Q: The target is the FKBP-type PPIase domain of trigger factor from Chlorobium phaeobacteroides: TDTVIGDVEKLDAAGEPEEGGKTENHHFNLEYLPEDNPFRISLEGAKAGETVNVATTQKDPNTPVVSYRITVKEVKRLELP

The starting antibody Fv, numbered sequentially along each chain, is: VH: QVQLQESGPGLVKPSETLSLTCTVSGFSETLQTIHWVRQAPGKGLEWLGVILKSGKTYYNTPFTSRLTISVDTSKNQFSLKLSSVTAADTAVYYCARREGHSLDHWGQGTLVTVSS VL: EIVLTQSPDFQSVTPKEKVTITCRASQSVFDNLHWYQQKPDQSPKLLIKHASVLASGIPSRFSGSGSGTDFTLTINSLEAEDAATYYCQQSFEMPFTFGQGTKLEIK

Structure prediction before any mutation:
């Protein structure tokens, strides 16, 4: 299962990056993410250089879904023993 | 009206297998995602593992060789088995349902004491 | 694994005062941070899900805020029944982990 390394930007309601909402070089070890985790679903199969949009699970009916833009910088393949 | 109820023997001898059942009722859905969490006397909460609606299991790292979580889907009855117990496994054991990403319903807990 | 560190470990507080409890994650959990209340000899009870959403039936004096690595649980006017231990918990990645707990007592 792959480890995806990328920059993550939180998006506002207009789809634009929020100030202060960027995390650089976040490590996503896809094996450890629950199978219904939106980040796992969206990042499986991603390649370096791709931009992936991830919408989180609806928290409650009246709260807008939070979206993130991930710029994939590196994909490392982990061989399990 | 969702209810979870843990059951099993309260006393287990060292080196034996701790075996618990969680009976789940009151959900409109037949399949559930059930987590197990324990709490040693006077200590904090420790996540043990989960069984997903698909039947897939994940275990916390210290328990991967000793822990088995399973389900009888026809009865909505979940089981936890922890082998080779020691006094360090003395704790209150909880089952809890995950709805979305949080543990929204917990059983009352059952104390298991490991003692000779 | 993601370590959650709560502060303080213990606090003795006067009724009607505002209480703030913090939880810091060792890496971003985004908004996948939940708060539980545990009264003596009881099961944990979900208070706040996804950092800021009150669980069903929870009084409005409880609130949560934060995202990423820094999270706060606030009780705006402490009541005697709020004497309990409070835990944060992340659900971003397995294993799920809990903070060490914050015990509140009434002065």
């Amino acid at each position: 299962t792959d480890t995806v390394i990328g920059d993550v930007e939180k998006l506002d309601a207009a789809g634009e990056p929020e100030e202060g909402g960027k995390t650089e070089n976040h490590h996503f070890n896809l094996e450890y993410l629950p199978e219904d985790n939106p980040f796992r679903i969206s990042l499986e199969g991603a390649k370096a250089g791709e931009t992936v949009n991830v919408a989180t699970t609806q928290k409650d009916p009246n709260t807008p879904v939070v979206s993130y833009r991930i710029t994939v910088k590196e994909v490392k393949r982990l061989e399990l023993p | 009206q969702v209810q979870l109820q843990e059951s099993g023997p309260g006393l287990v001898k060292p080196s034996e297998t701790l075996s618990l059942t969680c009976t789940v009722s009151g959900f409109s859905e037949t399949l559930q995602t059930i987590h197990w969490v324990r709490q040693a006397p006077g200590k904090g909460l420790e996540w043990l593992g989960v069984i997903l609606k698909s039947g897939k299991t994940y275990y916390n790292t210290p328990f991967t060789s000793r822990l088995t979580i399973s389900v009888d889907t026809s009865k909505n009855q979940f089981s936890l088995k922890l082998s080779s117990v020691t006094a360090a496994d003395t704790a209150v054991y909880y089952c809890a349902r995950r709805e979305g990403h949080s543990l929204d319903h917990w059983g009352q807990g059952t104390l298991v004491t490991v003692s000779s | 694994e993601i370590v959650l560190t709560q502060s303080p470990d213990f606090q003795s507080v006067t009724p009607k005062e505002k209480v703030t409890i913090t939880c810091r994650a060792s890496q971003s959990v985004f908004d996948n941070l939940h708060w539980y209340q545990q009264k003596p000899d009881q099961s944990p009870k979900l208070l706040i899900k996804h950092a800021s959403v009150l669980a069903s039936g929870i009084p409005s004096r409880f609130s949560g805020s934060g995202s990423g690595t820094d999270f706060t649980l606030t009780i705006n006017s402490l009541e005697a029944e709020d004497a309990a231990t409070y835990y944060c918990q992340q659900s971003f990645e397995m294993p799920f982990t809990f903070g060490q707990g914050t015990k509140l007592e009434i002065k």

A: Every structure and binding effect discussed here is predicted, and none is measured.

Q: Does the variant with light F30Q and H50D weaken or strengthen the predicted association with the target?

A: Weakens it greatly. In the parent sequence, light Phe30 lies against the target's Val8, His26, Phe28, Phe39 and Tyr68, while light His50 meets target Lys59. The variant cannot be placed reliably. Polar glutamine probably suits that largely aromatic patch poorly, though either change could be responsible.

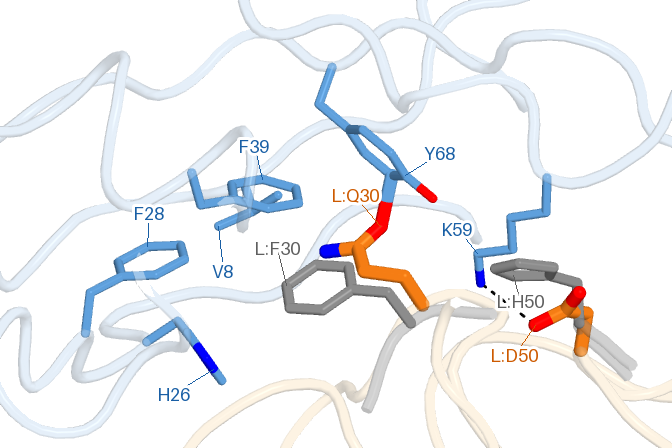
Light F30Q and H50D near target Phe28, Phe39 and Lys59, with old side chains gray, new ones orange and target residues blue. These views use one predicted model apiece and draw its polar contacts as dashes; some don't hold up in repeat predictions, and the text doesn't count them.

Q: True or false: light F92Y would cost the binder some of its predicted binding.

A: True, much of it is lost. Light Phe92 nestles against the target's Phe28, Leu33 and Phe39, and its backbone hydrogen-bonds to target Asn37. With tyrosine, no dependable binding mode emerges. The only addition is a hydroxyl, so this greasy site seems to lack either room or a partner for it.

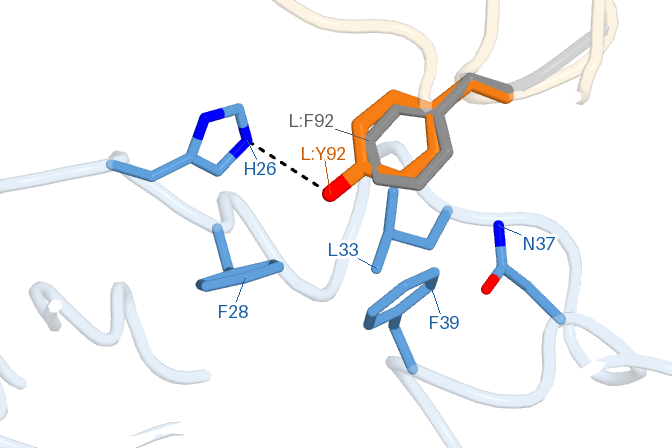
Light F92Y beside target Phe28, Leu33, Asn37 and Phe39.

Q: Classify the modelled effect of heavy L52K with S54G on affinity: enhancing, neutral or detrimental?

A: Detrimental. Both original CDR-H2 residues hold target Glu35, Leu52 by packing and Ser54 by a hydrogen bond. Lysine might seem a natural partner for glutamate, but the variant's placement is uncertain, and any attraction apparently fails to make up for what is removed.

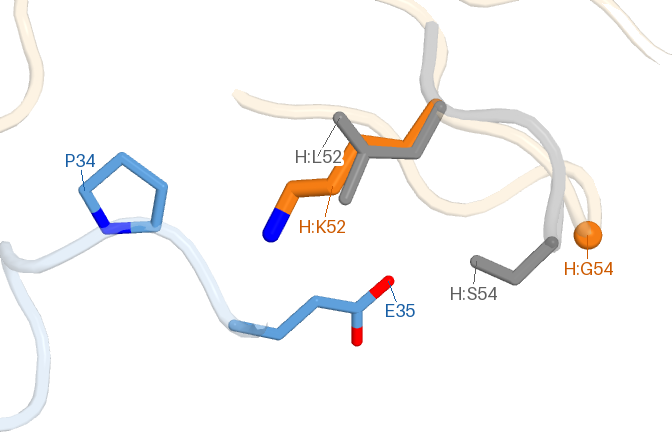
Heavy L52K and S54G overlaid on the parent pose near target Pro34 and Glu35.

Q: Sort heavy R98E with light E93L into a predicted bin: stronger binder, weaker binder or no change.

A: Weaker binder, by far. Heavy Arg98 forms a salt bridge with target Asp36, and light Glu93 rests on target Tyr32. The variant yields no trustworthy complex. Putting an acid opposite Asp36 plausibly causes repulsion, although the light change may contribute.

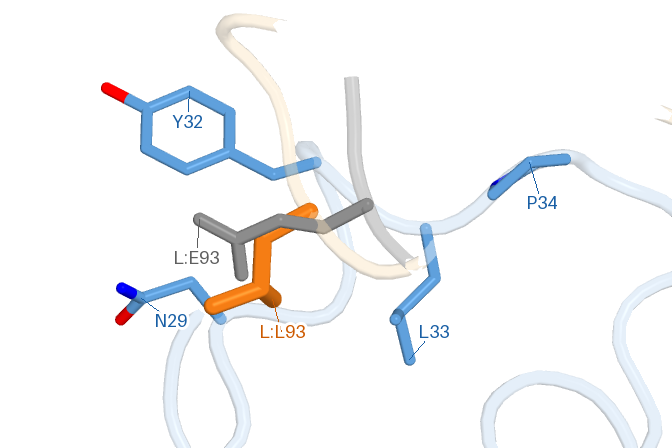
Light E93L near target Tyr32, Leu33 and Pro34.

Q: Is light F30N with D31E tolerated without loss of predicted affinity?

A: No, the loss is large, and the binding geometry is unresolved. Light Asp31 only grazes the target's Thr56 and Val66, whereas light Phe30 covers the aromatic patch. That makes the small, polar asparagine the likelier cause.

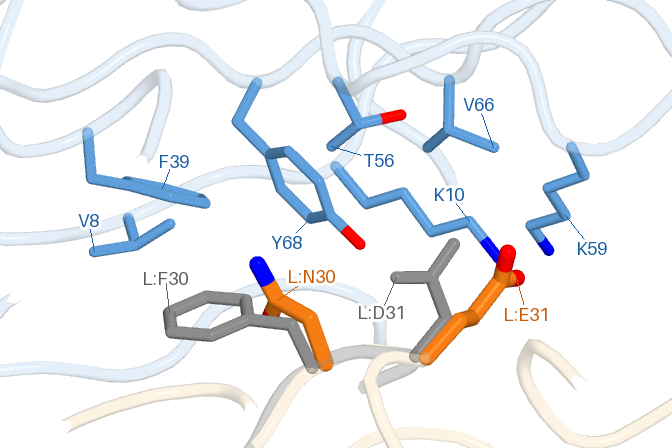
Light F30N and D31E overlaid on the parent pose near target Phe39, Thr56 and Tyr68.

Q: In your opinion, does heavy H101L with light S91M push the expected affinity up or down?

A: Up, and both changes enter the parent sequence. Heavy His101 only brushes the target's Pro38 and Thr57, while leucine packs against Pro38, plausibly a better match for its nonpolar ring. Light residue 91 trades a faint touch on target Pro34 for one on Asn37. Elsewhere, light Asp31 gains hydrogen bonds to target Thr56 and Tyr68, and light Glu93 reaches target Leu33. This variant alone cannot divide the credit.

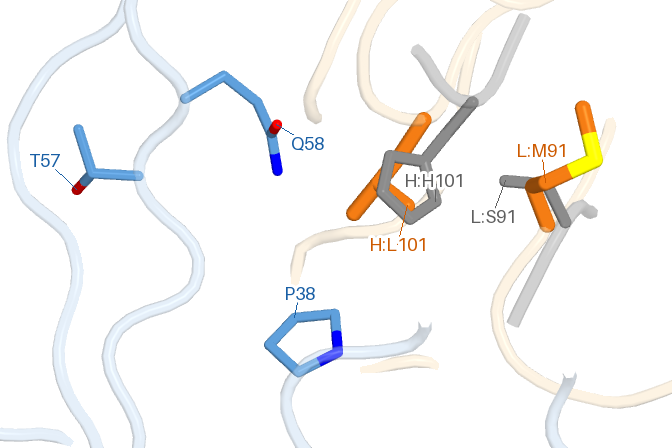
Heavy H101L and light S91M, with target Pro38, Thr57 and Gln58.

Q: Does heavy Y58E with light F30I weaken or strengthen the modelled association?

A: Neither appreciably, so the parent sequence stays. Heavy Tyr58 contacts target Pro34 and hydrogen-bonds to the Glu35 backbone, while glutamate holds nothing steadily. Light Ile30 keeps the aromatic patch except for target Phe39, suggesting that another hydrophobic side chain can serve. Light Asp31 loses its hydrogen bonds and light Lys49 its salt bridge to target Asp60, but new contacts, including a bridge from heavy Glu29 to target Lys59, may compensate.

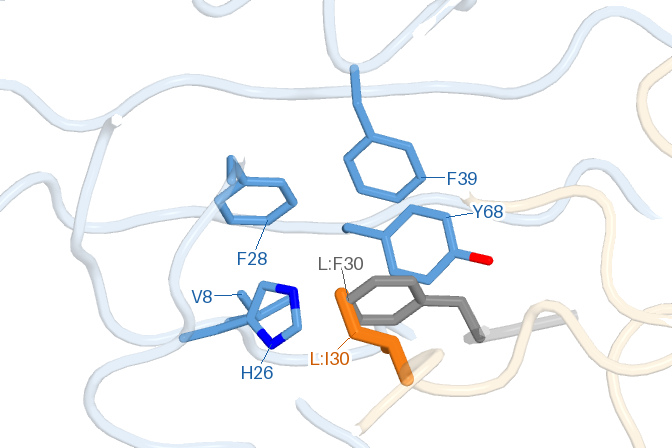
Light F30I among target Val8, His26, Phe28, Phe39 and Tyr68.

Q: True or false: heavy S54A with L101E would cost some predicted binding.

A: True, a great deal, and no convincing arrangement is found. Alanine lacks the hydroxyl that heavy Ser54 offers target Glu35. Glutamate puts a charge where heavy Leu101 meets target Pro38, on an already acidic stretch. Either could hurt.

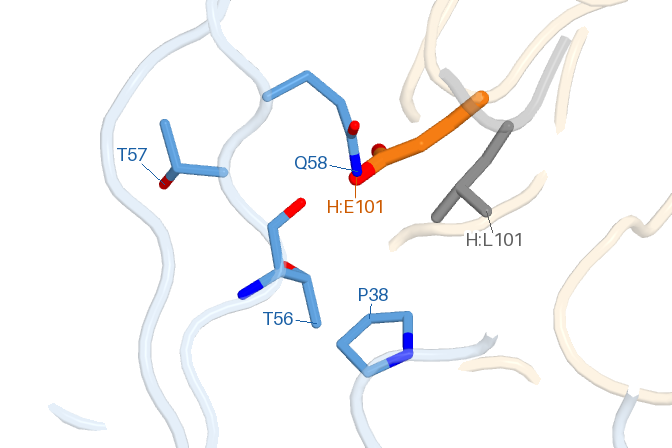
Heavy L101E overlaid on the parent pose near target Pro38 and Thr57.

Q: Is the computed effect of heavy Y58F with light M94G enhancing, neutral or detrimental?

A: Strongly detrimental, with the complex left uncertain. Phenylalanine removes the hydroxyl that heavy Tyr58 can offer the target's Glu35 backbone. Light Met94 lies across the target's Tyr32, Leu33 and Pro34 and shares a backbone hydrogen bond with Tyr32. Since the Y58E variant holds its ground, glycine is the likelier problem.

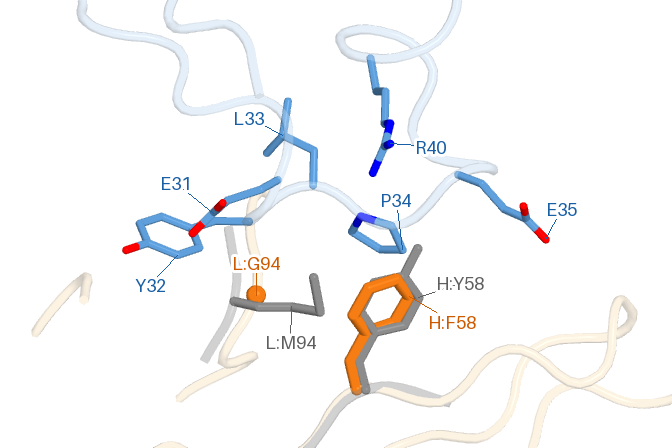
Heavy Y58F and light M94G overlaid on the parent pose near target Tyr32, Pro34 and Glu35.

Q: Where do the predictions put heavy R98I: stronger binder, weaker binder or no change?

A: Weaker binder. The salt bridge to target Asp36 disappears, and isoleucine finds no lasting contact in its place. Light Asp31 also loses its hydrogen bonds to target Thr56 and Tyr68. This lone change suggests that arginine's reach and positive charge matter here.

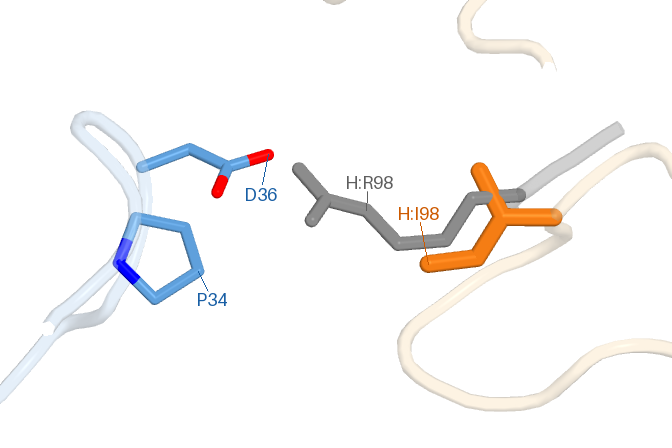
Heavy R98I near target Pro34 and Asp36.

Q: Is light F30Q with E93I tolerated without loss of modelled affinity?

A: No, it drops sharply, and the antibody has no clear placement. Light Glu93 normally leans on the target's Tyr32 and Leu33, so its replacement may matter. Still, a polar residue facing the aromatic patch from light position 30 again accompanies a steep fall, unlike isoleucine at that position.

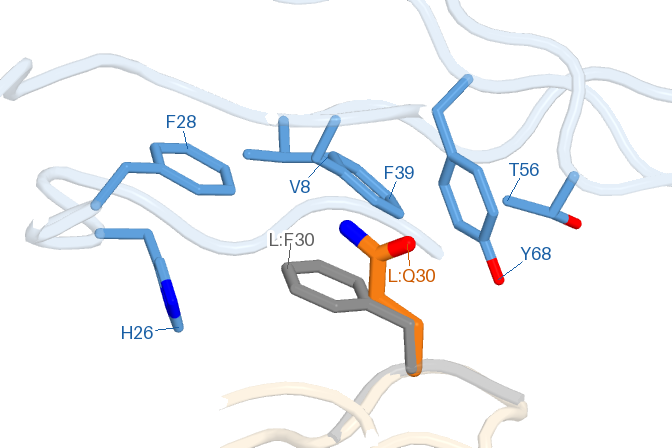
Light F30Q overlaid on the parent pose near target Phe28, Phe39 and Tyr68.

Q: Would you say heavy L101V with light F92Y moves the predicted affinity up or down?

A: Far down, without a reliable structure. Valine shortens the side chain that meets target Pro38, and tyrosine brings a hydroxyl toward the target's Phe28, Leu33 and Phe39. F92Y is very damaging by itself, so this says little about valine.

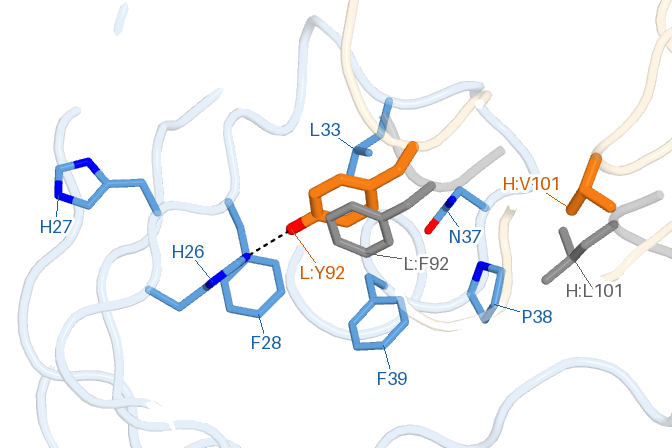
Light F92Y and heavy L101V, with target Phe28, Leu33, Pro38 and Phe39.

Q: Does light M94G alone weaken or strengthen the computed association?

A: Weakens it severely, leaving no well-defined complex. Glycine could in principle keep the backbone bond to target Tyr32, but it has no side chain to cover Tyr32, Leu33 and Pro34, and it may loosen CDR-L3. This change is enough to account for the result when it is paired with heavy Y58F.

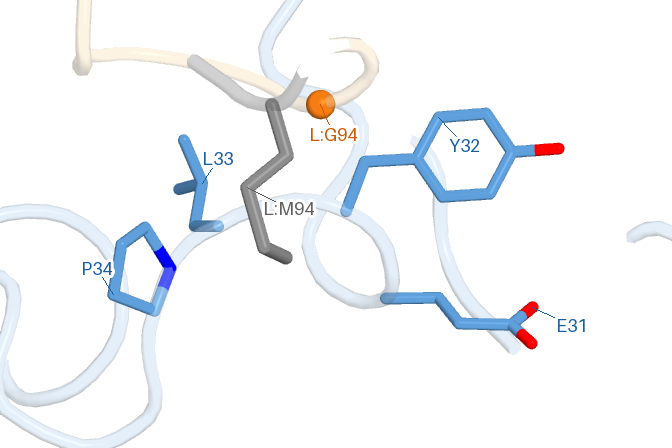
Light M94G beside target Tyr32, Leu33 and Pro34.

Q: True or false: heavy R98E with light E93D would be expected to cost binding.

A: True, heavily, and the docking is uncertain. Reversing the charge of heavy Arg98 probably turns attraction to target Asp36 into repulsion. Light Asp93 keeps its charge but has less reach toward the target's Tyr32 and Leu33, and its share of the loss is unknown.

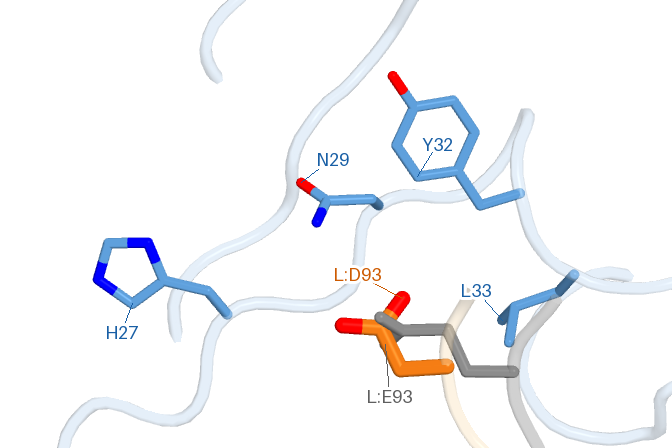
Light E93D near target His27, Asn29, Tyr32 and Leu33.

Q: Classify light F92N with E93D for predicted affinity: enhancing, neutral or detrimental?

A: Very detrimental, and the antibody sits differently on the target. Light Asn92 hydrogen-bonds to target His26 instead of covering Phe28, Leu33 and Phe39. Light Asp93 merely skims target His27, leaving Tyr32 and Leu33. The new polar contact appears a poor exchange for that hydrophobic packing.

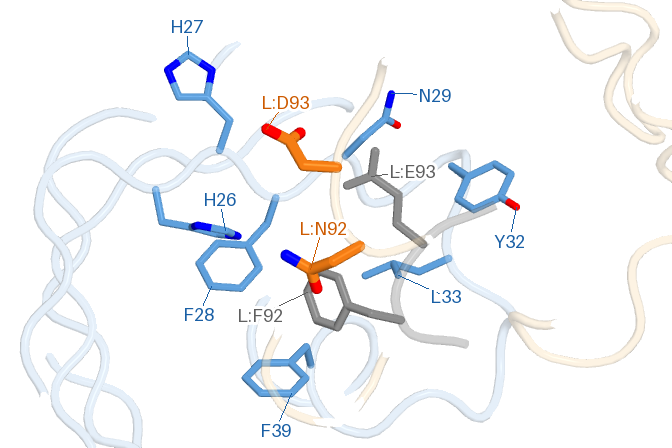
Light F92N and E93D, with target His26, His27, Phe28 and Tyr32.

Q: Which predicted bin takes heavy E99K with G100D: stronger binder, weaker binder or no change?

A: Stronger binder, and both changes join the parent sequence. Heavy Gly100 hardly reaches target Gln58, whereas aspartate settles against the oppositely charged target Lys59. Heavy residue 99 has no stable contact before or after, though lysine may balance the loop's added acid. The gain comes despite heavy Tyr58 releasing target Pro34 and Glu35, and light Asp31 losing its bond to target Tyr68. Neither change is tested alone.

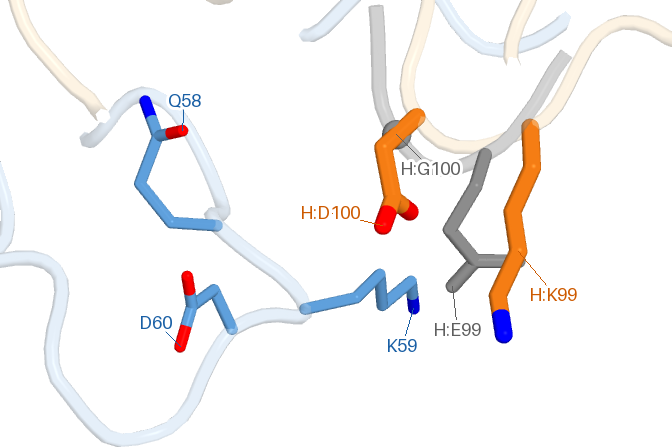
Heavy G100D and E99K near target Gln58, Lys59 and Asp60.

Q: Is light M91S tolerated without loss of predicted affinity?

A: Yes, and it even improves, so serine returns to the parent sequence. Both residues only graze target Pro34, so local contacts do not explain it. Elsewhere, heavy Lys56 gains a salt bridge to target Glu31, and heavy Tyr58 bonds to that residue's backbone and meets target Tyr32, while light Glu93 leaves target Leu33. The result also points to heavy H101L as the useful half of the earlier pair.

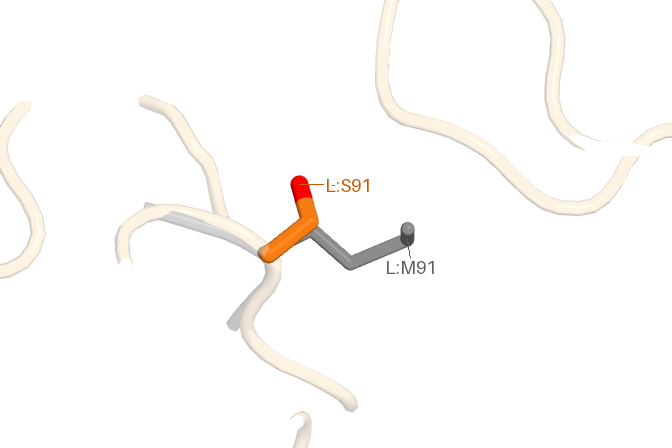
Light M91S, with no target residue close enough to draw.

Q: What is your view on heavy R98E with L101G: does the modelled affinity go up or down?

A: Down, by a lot. In this parent sequence, heavy Arg98 bridges to the target's Glu35 and Asp36, and heavy Leu101 lies against its Pro34, Asp36 and Asn37. Neither replacement keeps a steady contact. The bridge from heavy Lys56 also goes, as does the packing of light Phe92 on target Asn37 and light Phe96 on target Pro34. A regained bond from heavy Ser54 to target Glu35 apparently cannot compensate.

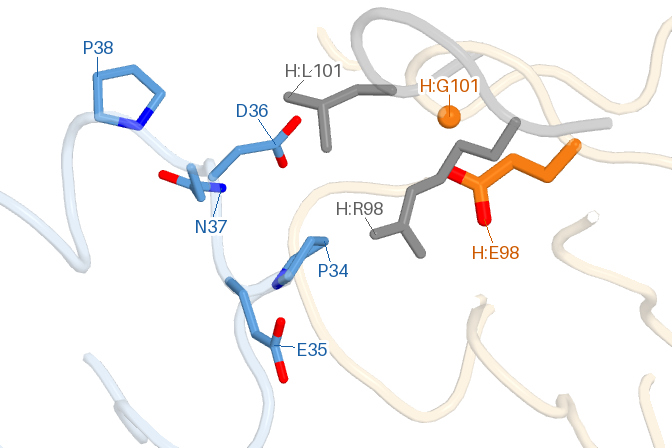
Heavy L101G and R98E near target Pro34, Glu35, Asp36 and Asn37.

Q: Which design ranks best overall?

A: The one carrying heavy E99K, G100D and H101L, with the light chain as it starts. Its predicted binding is far better than the starting design's, and its interface is modelled with confidence: VH: QVQLQESGPGLVKPSETLSLTCTVSGFSETLQTIHWVRQAPGKGLEWLGVILKSGKTYYNTPFTSRLTISVDTSKNQFSLKLSSVTAADTAVYYCARRKDLSLDHWGQGTLVTVSS VL: EIVLTQSPDFQSVTPKEKVTITCRASQSVFDNLHWYQQKPDQSPKLLIKHASVLASGIPSRFSGSGSGTDFTLTINSLEAEDAATYYCQQSFEMPFTFGQGTKLEIK

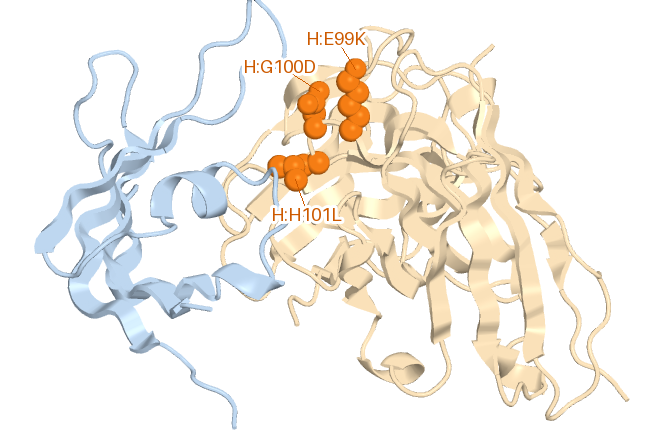
The whole final complex, with the target pale blue, the binder pale orange and side chains that differ from the start as orange spheres.

Q: What does this target want from a binder?

A: The predictions favor hydrophobic cover from the light chain. That means phenylalanine, or possibly isoleucine, at position 30 against the patch around target Phe28, Phe92 against target Phe28, Leu33 and Phe39, and Met94 over target Tyr32 and Pro34.

From the heavy chain they favor Arg98 opposite target Glu35 and Asp36, and nonpolar Leu101 along the same loop. They also favor Asp100, introduced together with Lys99, which forms a salt bridge to target Lys59 in the final model.

The clearest things to avoid are tyrosine at light 92, glycine at light 94 and loss of the arginine at heavy 98, and serine is preferred over methionine at light 91. Paired changes also argue, less directly, against polar residues at light 30, asparagine at light 92, glutamate or glycine at heavy 101, and heavy L52K with S54G.